# Mutating an antibody Fv against a bacterial DUF4440 protein

The target was a bacterial DUF4440 domain-containing protein: MSPEEQLLRLEKEFAEAVVKNDPEAIARFVADDWIIIDADGGIVDKVRFLTVVKSHDLTHEIMESDDIRVRVYGDSAVVTTLTRTKGKFMRQDFSTQERSTDFFVKVDGRWQCVLTQLTRFAK

The starting Fv, numbered sequentially along each chain, was: VH: QVQLVQSGAEVKKPGASVKVSCKAFGYTSTNSNAHWVRQAPGQGLEWVGWINLENGNTNYAQKFQGRVTMTRDTSISTAYMELSRLRSDDTAVYYCARSRYRRYEPSYMEYWGQGTMVTVSS VL: DIQMTQSPSSVSASVGDRVTIACRASQSVFFFLNWYQQRPGKAPQLLIYAASKLQSGVPSRFSGSGSGTDFTLTINSLQPEDFATYYCQQFSKLPFTFGGGTKLEIK

Predicted starting complex, target first:
Amino acid sequence: MSPEEQLLRLEKEFAEAVVKNDPEAIARFVADDWIIIDADGGIVDKVRFLTVVKSHDLTHEIMESDDIRVRVYGDSAVVTTLTRTKGKFMRQDFSTQERSTDFFVKVDGRWQCVLTQLTRFAK
Amino acid sequence: QVQLVQSGAEVKKPGASVKVSCKAFGYTSTNSNAHWVRQAPGQGLEWVGWINLENGNTNYAQKFQGRVTMTRDTSISTAYMELSRLRSDDTAVYYCARSRYRRYEPSYMEYWGQGTMVTVSS
Amino acid sequence: DIQMTQSPSSVSASVGDRVTIACRASQSVFFFLNWYQQRPGKAPQLLIYAASKLQSGVPSRFSGSGSGTDFTLTINSLQPEDFATYYCQQFSKLPFTFGGGTKLEIK
Repeated sequence: MSPEEQLLRLEKEFAEAVVKNDPEAIARFVADDWIIIDADGGIVDKVRFLTVVKSHDLTHEIMESDDIRVRVYGDSAVVTTLTRTKGKFMRQDFSTQERSTDFFVKVDGRWQCVLTQLTRFAK
Repeated sequence: QVQLVQSGAEVKKPGASVKVSCKAFGYTSTNSNAHWVRQAPGQGLEWVGWINLENGNTNYAQKFQGRVTMTRDTSISTAYMELSRLRSDDTAVYYCARSRYRRYEPSYMEYWGQGTMVTVSS
Repeated sequence: DIQMTQSPSSVSASVGDRVTIACRASQSVFFFLNWYQQRPGKAPQLLIYAASKLQSGVPSRFSGSGSGTDFTLTINSLQPEDFATYYCQQFSKLPFTFGGGTKLEIK
């Protein structure tokens, strides 16, 4: 399986784990130093993200990706997607469409996401 | 720079209602939450509730459930809080505050209005 | 509701002093803890969010620490403008409760 095919599969599996709201499954896809830079410029680290999933303050119903583009540079990779999400945070609904950029590194034969950056589409 | 400007002081009798407005200037995103926090004379801060300015969803502290209604008018960048069946212990300064909506990061009240004194006396 | 307990309720200190204010939650709020400063007659202002992150424009003499149930706000080298009341607030569970406040008086 090519690195590109591996990363495409990982993106799909990550989205499935997020929609299952399963913090242990999510944790398998991201490095310990993973951060999210959200569309409004907020920075969230792995511990904080998993905490709100575990507490059920963050839930996802939908995470669908298309226009997935993978670029591999040895043991590093960049994956961009057009992602639609729907769910709740702190009992408030959200529904978004964003460009997602995920940076991956390969450590001990396993790809891990180290950074997710989100760019908002207009709305 | 962001500024929140609230409506003026109000004097009300027990049993009446009050509606306080909070207009935002220099804040171009509706992707935010408006909070209402009150402070009785000489007392601490008490969270009343919040409204998502994009979709109108609200959550209220249990103490105010059934007496408070929060609304917004995005066309004029204004949030409202209406408190009904007023009692003398509702006498307080009512602050509006704004937080950015951030799905994955804990929120905080970044910008505050000047406060609106509501006095309830017979 | 999560109860937030601040101590001390008031403190008197001199310019240049180091002051520490404690905040305790009745159950874990993880790192979802904010600190606000309220000067007399003014609205509150954000100082620290997510337990330890300094808001833009806040002087570096302010710092926050802690997680779970126990948090502290520290002011190093107290200045005359730091005369105010300080509130912690948890943002972990609705309703988003505040501590009772700590009034800092400058001698």

Nothing was measured in the lab: every structure and every effect below is a computer prediction.

## CDR-H3 and the target's strands

The first mutant was VH Arg103→Glu. This CDR-H3 arginine hydrogen-bonded to target Thr85 and Thr96, lay against Phe94 and formed a salt bridge with Glu98. The variant was predicted to be a far weaker binder than the parent, meaning the best design so far. No reliable pose emerged, but the reversal probably replaced attraction to Glu98 with repulsion.

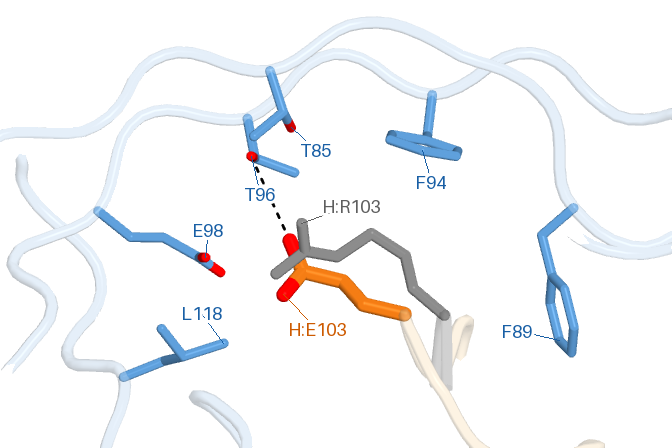
VH Arg103→Glu, with the old side chain in gray, the new one in orange and target residues including Thr85, Phe94, Thr96 and Glu98 in blue. Each close-up shows one of several predicted models, with close polar atoms joined by dashes; only those that persist from model to model count as bonds in the text.

Next came VH Asn55→Asp/Tyr104→Asp/Glu105→Lys. Asn55 hydrogen-bonded to the backbone of target Asp93, Tyr104 sat against target Ile36, Val44, Phe49 and Leu58, and Glu105 grazed the target around Val44. The resulting Fv was modelled as a far looser binder than the parent, with no trustworthy placement. A carboxylate on that hydrophobic patch was a plausible cause, though the mutations were not separated.

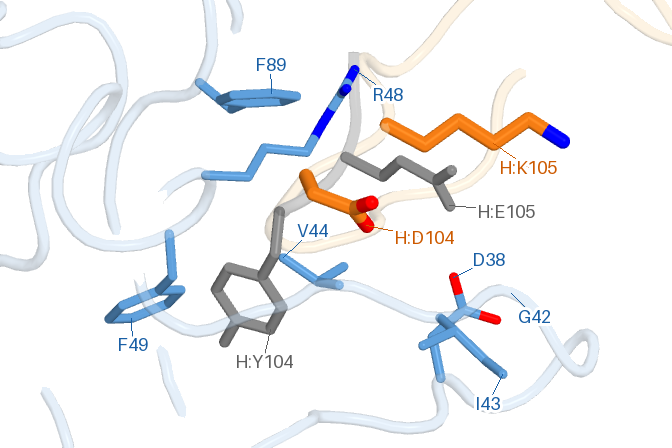
VH Tyr104→Asp/Glu105→Lys near target Asp38, Val44, Arg48 and Phe49.

VH Tyr104→Val changed only the residue on that patch. Given this mutation, binding was expected to diminish. The pose was uncertain, but a short, β-branched valine probably could not reach the surface that tyrosine had covered, despite being hydrophobic.

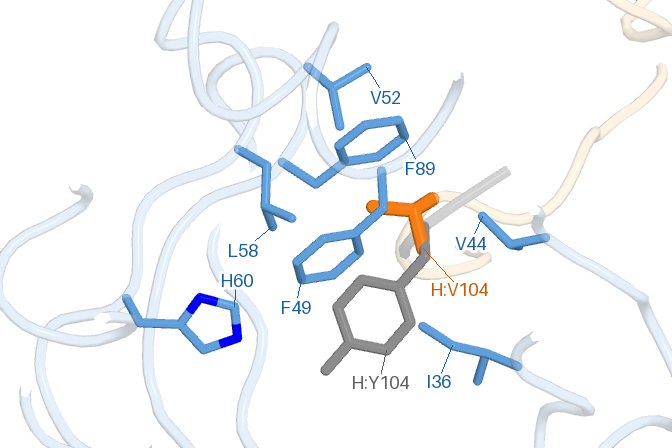
VH Tyr104→Val among target Ile36, Val44, Phe49 and Leu58.

## The VH residues around target Gln92

VH Asn33→Thr/Asn52→Gln came with VL Ser92→Tyr. Both asparagines hydrogen-bonded to target Gln92, while the serine brushed target Asp57 and Met90. In short, the prediction was worse binding. Without a dependable structure, lost hydrogen bonds and crowding by the tyrosine were both possible explanations.

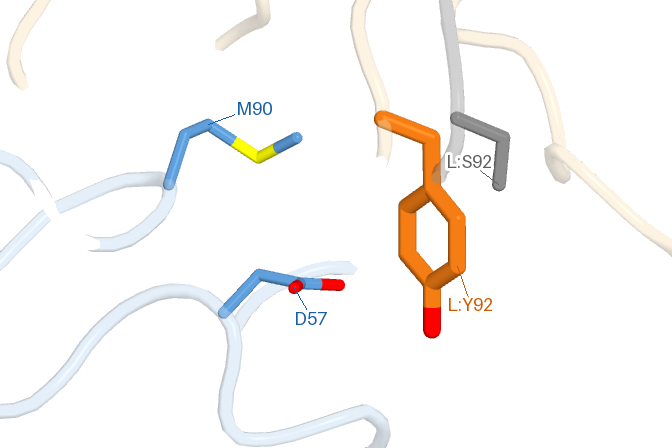
VL Ser92→Tyr beside target Asp57 and Met90.

VH Asn33→Arg altered just the CDR-H1 partner of target Gln92. This variant was computed to bind more weakly than the parent. Its contacts could not be assigned, but arginine may have been too long for a spot where a small amide made the hydrogen bond.

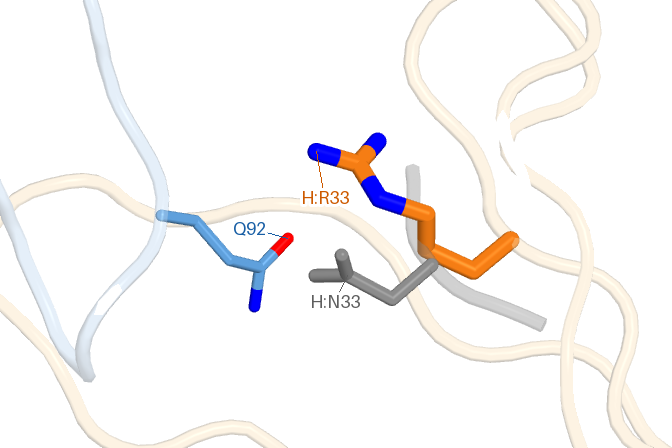
VH Asn33→Arg next to target Gln92.

VH Trp50→Gln/Tyr104→Met was combined with VL Ala50→Glu. Trp50 rested on target Met90 and Gln92, Tyr104 covered the hydrophobic patch, and Ala50 just reached target Arg48. The mutant came out as a looser binder in the prediction and had no settled pose. Removing two aromatic side chains may have cost packing, but no single mutation could be blamed.

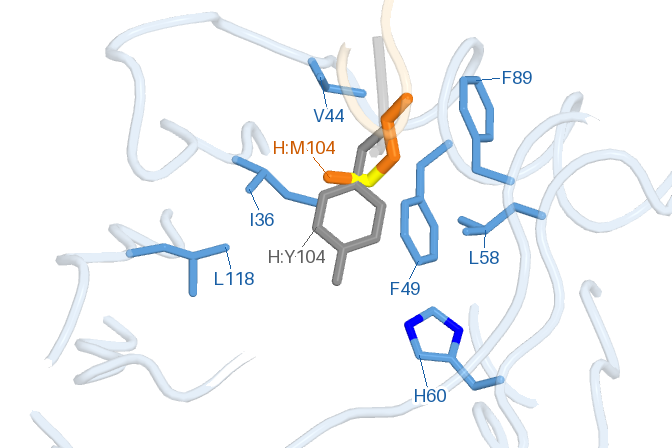
VH Tyr104→Met facing target Ile36, Val44, Phe49 and Leu58.

## CDR-L1 and the target helix

VL Phe30→Ile replaced a ring that leaned on Thr51 in a target helix. With this mutation, expected binding improved, and the mutant became the parent. Ile30 kept the Thr51 contact, while VL Phe31 gained target Val52 and VL Phe32 gained target Asp57 and Met90. VH Asn33 and Asn52 lost their hydrogen bonds to target Gln92, and VH Trp50 left Met90. The smaller residue perhaps let the neighboring rings settle closer, outweighing those losses.

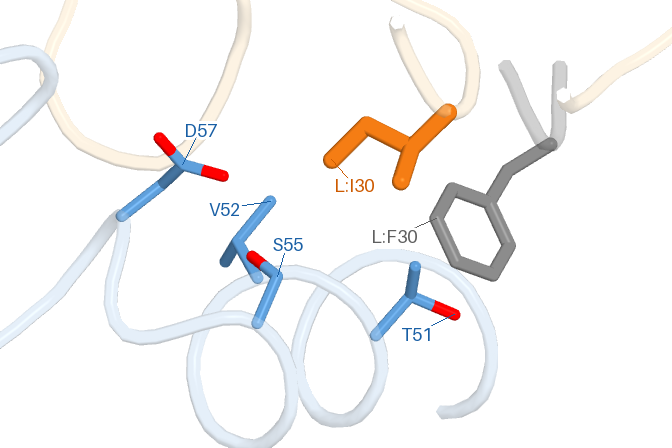
VL Phe30→Ile with target Thr51, Val52, Ser55 and Asp57.

Next door, VL Phe31→Leu changed a ring spanning target Arg48, Thr51 and Val52. The computed verdict was likely worse binding. Leu31 held no steady contact, VL Phe32 lost target Asp57 and Met90, and VL Ala50 lost its backbone hydrogen bond to Arg48, although some VH contacts returned. The broad ring at position 31 apparently helped seat the loop on the helix.

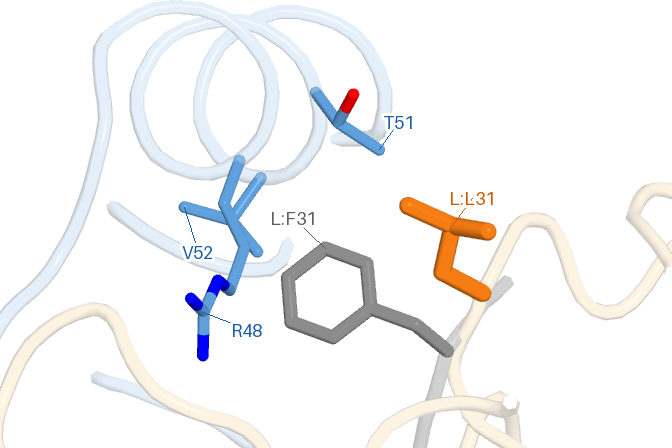
VL Phe31→Leu beside target Arg48, Thr51 and Val52.

## The hydrophobic patch and target Met90

VH Tyr104→Arg/Pro106→Ile altered the tyrosine on the patch and a proline that skimmed target Phe89 and Met90. This variant was a far weaker predicted binder than the parent and could not be placed with confidence. Burying a charge among nonpolar residues was probably costly, and losing proline may also have changed the shape of CDR-H3.

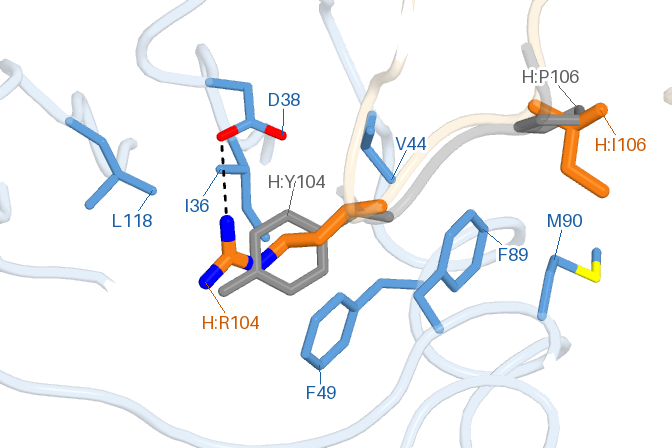
VH Tyr104→Arg/Pro106→Ile with target Ile36, Asp38, Phe49, Phe89 and Met90.

VH Tyr104→Trp was paired with VL Phe91→Met, changing the same tyrosine and a CDR-L3 ring at the edge of target Met90. The pair gave a looser binder in the model. Trp104 retained the tyrosine's contacts and added target Asp38 and Leu118, while VL Met91 stayed marginal to Met90. Those contacts did not explain the decline.

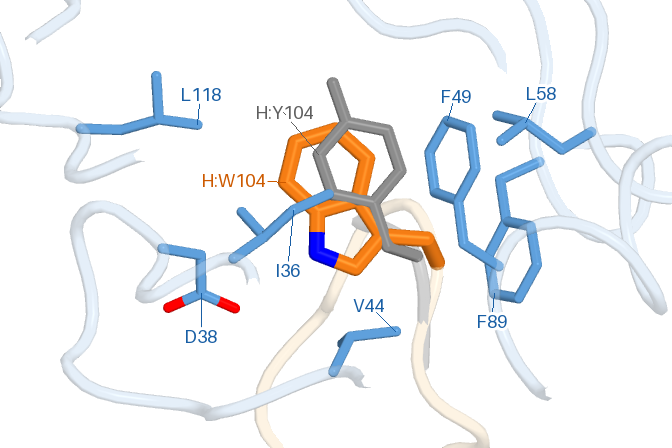
VH Tyr104→Trp in the double mutant, with target Ile36, Asp38, Phe49 and Leu118.

VH Tyr104→Trp was then made alone, again replacing the ring on target Ile36, Val44, Phe49 and Leu58. Binding was expected to be diminished. The indole once more reached target Asp38 and Leu118, and contacts around target Gln92 and Met90 were reshuffled. Tryptophan was thus unfavorable by itself, perhaps because its bulk shifted the rest of the interface. Touching more residues need not mean a better fit.

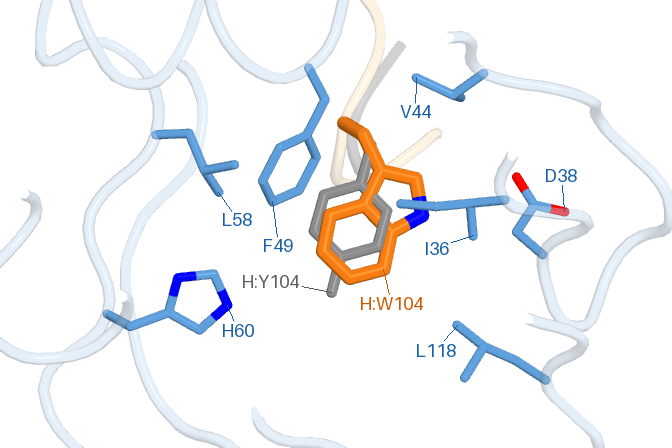
VH Tyr104→Trp alone, with target Ile36, Asp38, Leu58, His60 and Leu118.

## The rim at target Arg91 and Asp93

VH Asn31→Arg and VL Phe96→Tyr changed residues that had no persistent target contact in the parent. The prediction, briefly, was better binding, and both were carried forward. Arg31 hydrogen-bonded to the backbone of target Asp93, and Tyr96 lightly met target Arg91. VH Asn33 regained its bond to target Gln92, and VH Tyr104 gained one to target His60. Arginine's reach may have helped, but this mutant could not apportion the credit.

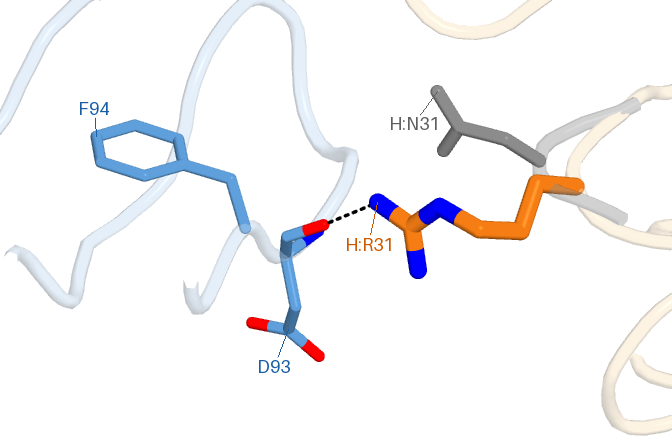
VH Asn31→Arg near target Asp93 and Phe94, with the old binder laid onto the new pose.

VL Tyr96→Phe removed the hydroxyl from the ring beside target Arg91, leaving VH Arg31 in place. The revertant was predicted to be a weaker binder than the parent. Phe96 made no lasting contact, and the hydrogen bonds to target Asp93 and His60 disappeared. Tyr96 therefore mattered in this background despite its slight contact, possibly by influencing how the VH loops sat.

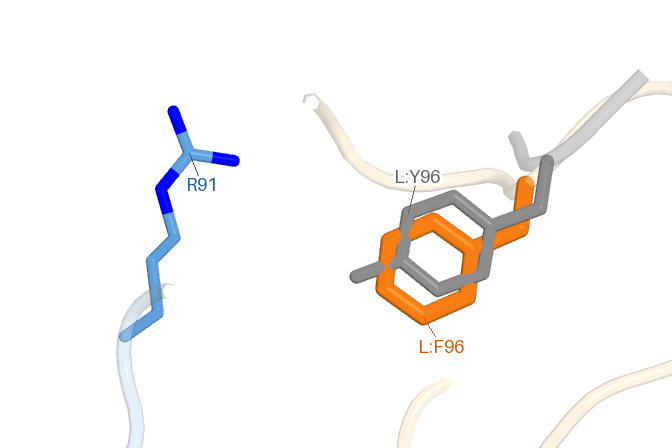
VL Tyr96→Phe beside target Arg91.

## CDR-H3 and the neighboring VL loops

VH Arg103→Ile with VL Phe31→Glu replaced the arginine bridging to target Glu98 and the ring lying across target Arg48, Thr51 and Val52. The result was a far looser computed binder, with no credible pose. Both sites had been sensitive on their own, so lost polar bonds and lost helix packing may both have contributed.

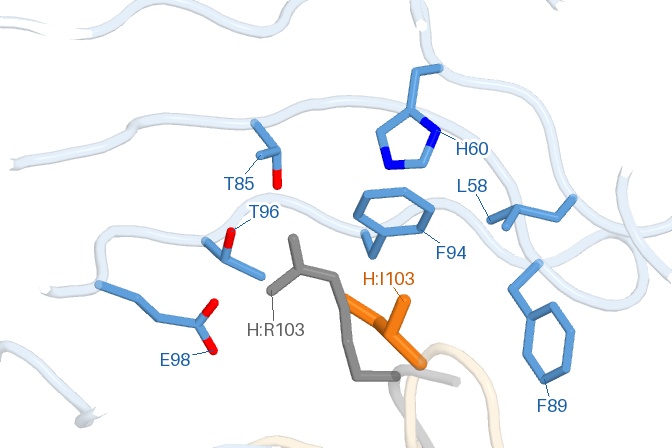
VH Arg103→Ile among target Thr85, Phe94, Thr96 and Glu98.

VH Tyr101→Phe/Tyr108→Gly came with VL Ser52→Asp. Tyr101 lay against target Gln92 and hydrogen-bonded to it, Tyr108 had no stable target contact, and Ser52 only grazed target Arg48. Given these mutations, modelled binding improved, and all three entered the parent. Phe101 nestled against target Phe89, Gln92 and Phe94, Asp52 formed a salt bridge with Arg48, and Gly108 stayed unengaged. VH Tyr104 traded target His60 for Asp38. Aromatic packing and charge pairing were both plausible reasons, though neither was isolated.

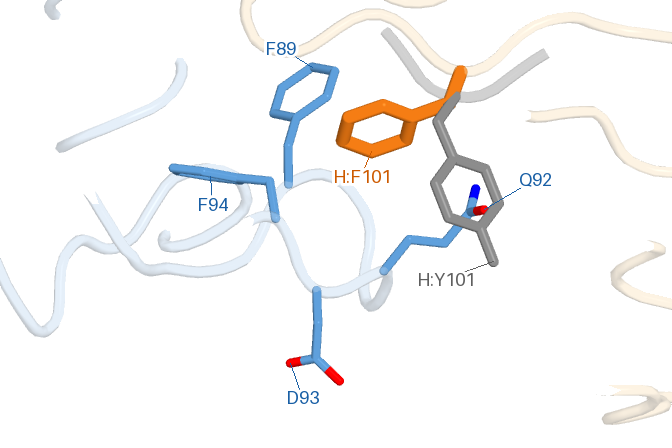
VH Tyr101→Phe with target Phe89, Gln92, Asp93 and Phe94.

VH Tyr104→Phe was joined by VL Phe91→Ile. The tyrosine now covered target Asp38 and Leu118 as well as its original patch, while Phe91 scarcely reached target Met90. The short version was better predicted binding, and this mutant became the parent. Phe104 kept the same partners, Ile91 pressed against Met90, and VH Arg103 added packing with target Thr96. The hydroxyl seemed dispensable and isoleucine may have fitted Met90 better, but either mutation could have driven the gain.

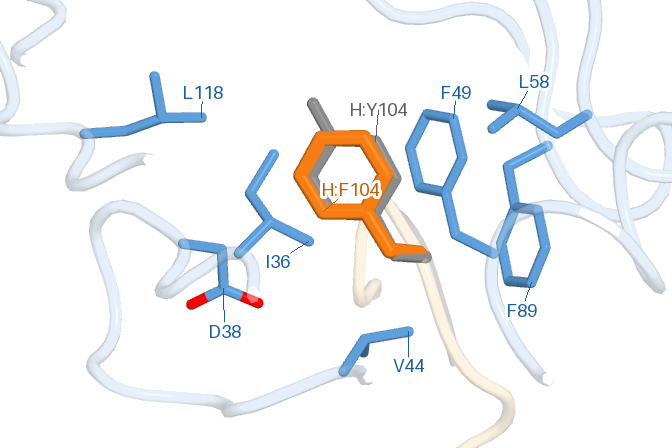
VH Tyr104→Phe among target Ile36, Val44, Phe49, Leu58 and Leu118.

VH Trp50→Tyr/Phe104→Leu was combined with VL Leu94→Ile. Phe104 filled the patch, whereas Trp50 and Leu94 by now only brushed target Gln92 and Arg91, respectively. In predicted binding this variant was about the same as the parent, which was retained. Leu104 touched just target Ile36, Phe49 and Leu58, Tyr50 settled against Gln92, and Ile94 remained peripheral. Hydrogen bonds to target Asp93 and Thr85 were lost. Leucine may have been adequate on the patch, or the other mutations may have compensated.

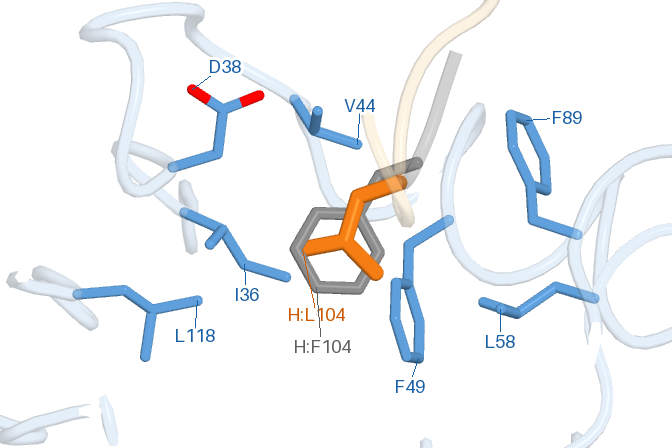
VH Phe104→Leu facing target Ile36, Val44, Phe49 and Leu58.

## The whole interface

The best design, predicted to bind far better than the start, carried VH Asn31→Arg/Tyr101→Phe/Tyr104→Phe/Tyr108→Gly and VL Phe30→Ile/Ser52→Asp/Phe91→Ile/Phe96→Tyr.

Its sequence was: VH: QVQLVQSGAEVKKPGASVKVSCKAFGYTSTRSNAHWVRQAPGQGLEWVGWINLENGNTNYAQKFQGRVTMTRDTSISTAYMELSRLRSDDTAVYYCARSRFRRFEPSGMEYWGQGTMVTVSS VL: DIQMTQSPSSVSASVGDRVTIACRASQSVIFFLNWYQQRPGKAPQLLIYAADKLQSGVPSRFSGSGSGTDFTLTINSLQPEDFATYYCQQISKLPYTFGGGTKLEIK

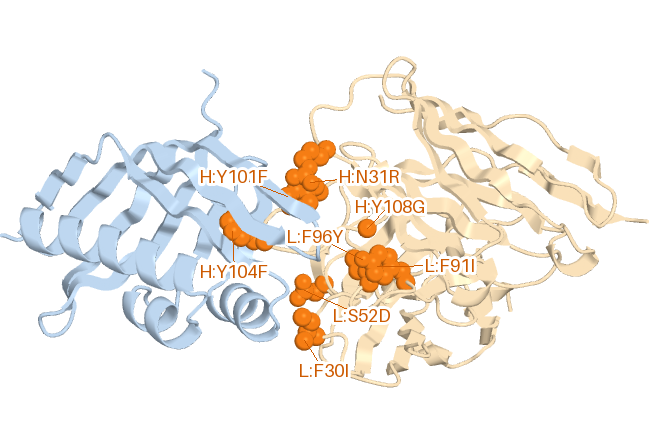
The whole final complex, with the target in pale blue, the binder in pale orange and side chains that differ from the start as orange spheres.

The predictions favored a CDR-H3 with arginine at VH 103, facing target Thr85, Thr96 and Glu98, and a fairly large nonpolar residue at VH 104 on the Ile36, Val44, Phe49 and Leu58 patch. Phenylalanine served there, and leucine was tolerated alongside other mutations. Along the target helix they favored isoleucine at VL 30 and phenylalanine at VL 31, and at the rim, asparagine at VH 33 and tyrosine at VL 96.

VH Arg31 on the target's Asp93 backbone, VH Phe101 against Phe89 and Phe94, VL Asp52 opposite Arg48 and VL Ile91 on Met90 were also favored, though only as parts of combinations. The changes to avoid, by these predictions, were replacing VH Arg103, removing the ring at VL 31, and putting valine, tryptophan or probably any charged residue at VH 104.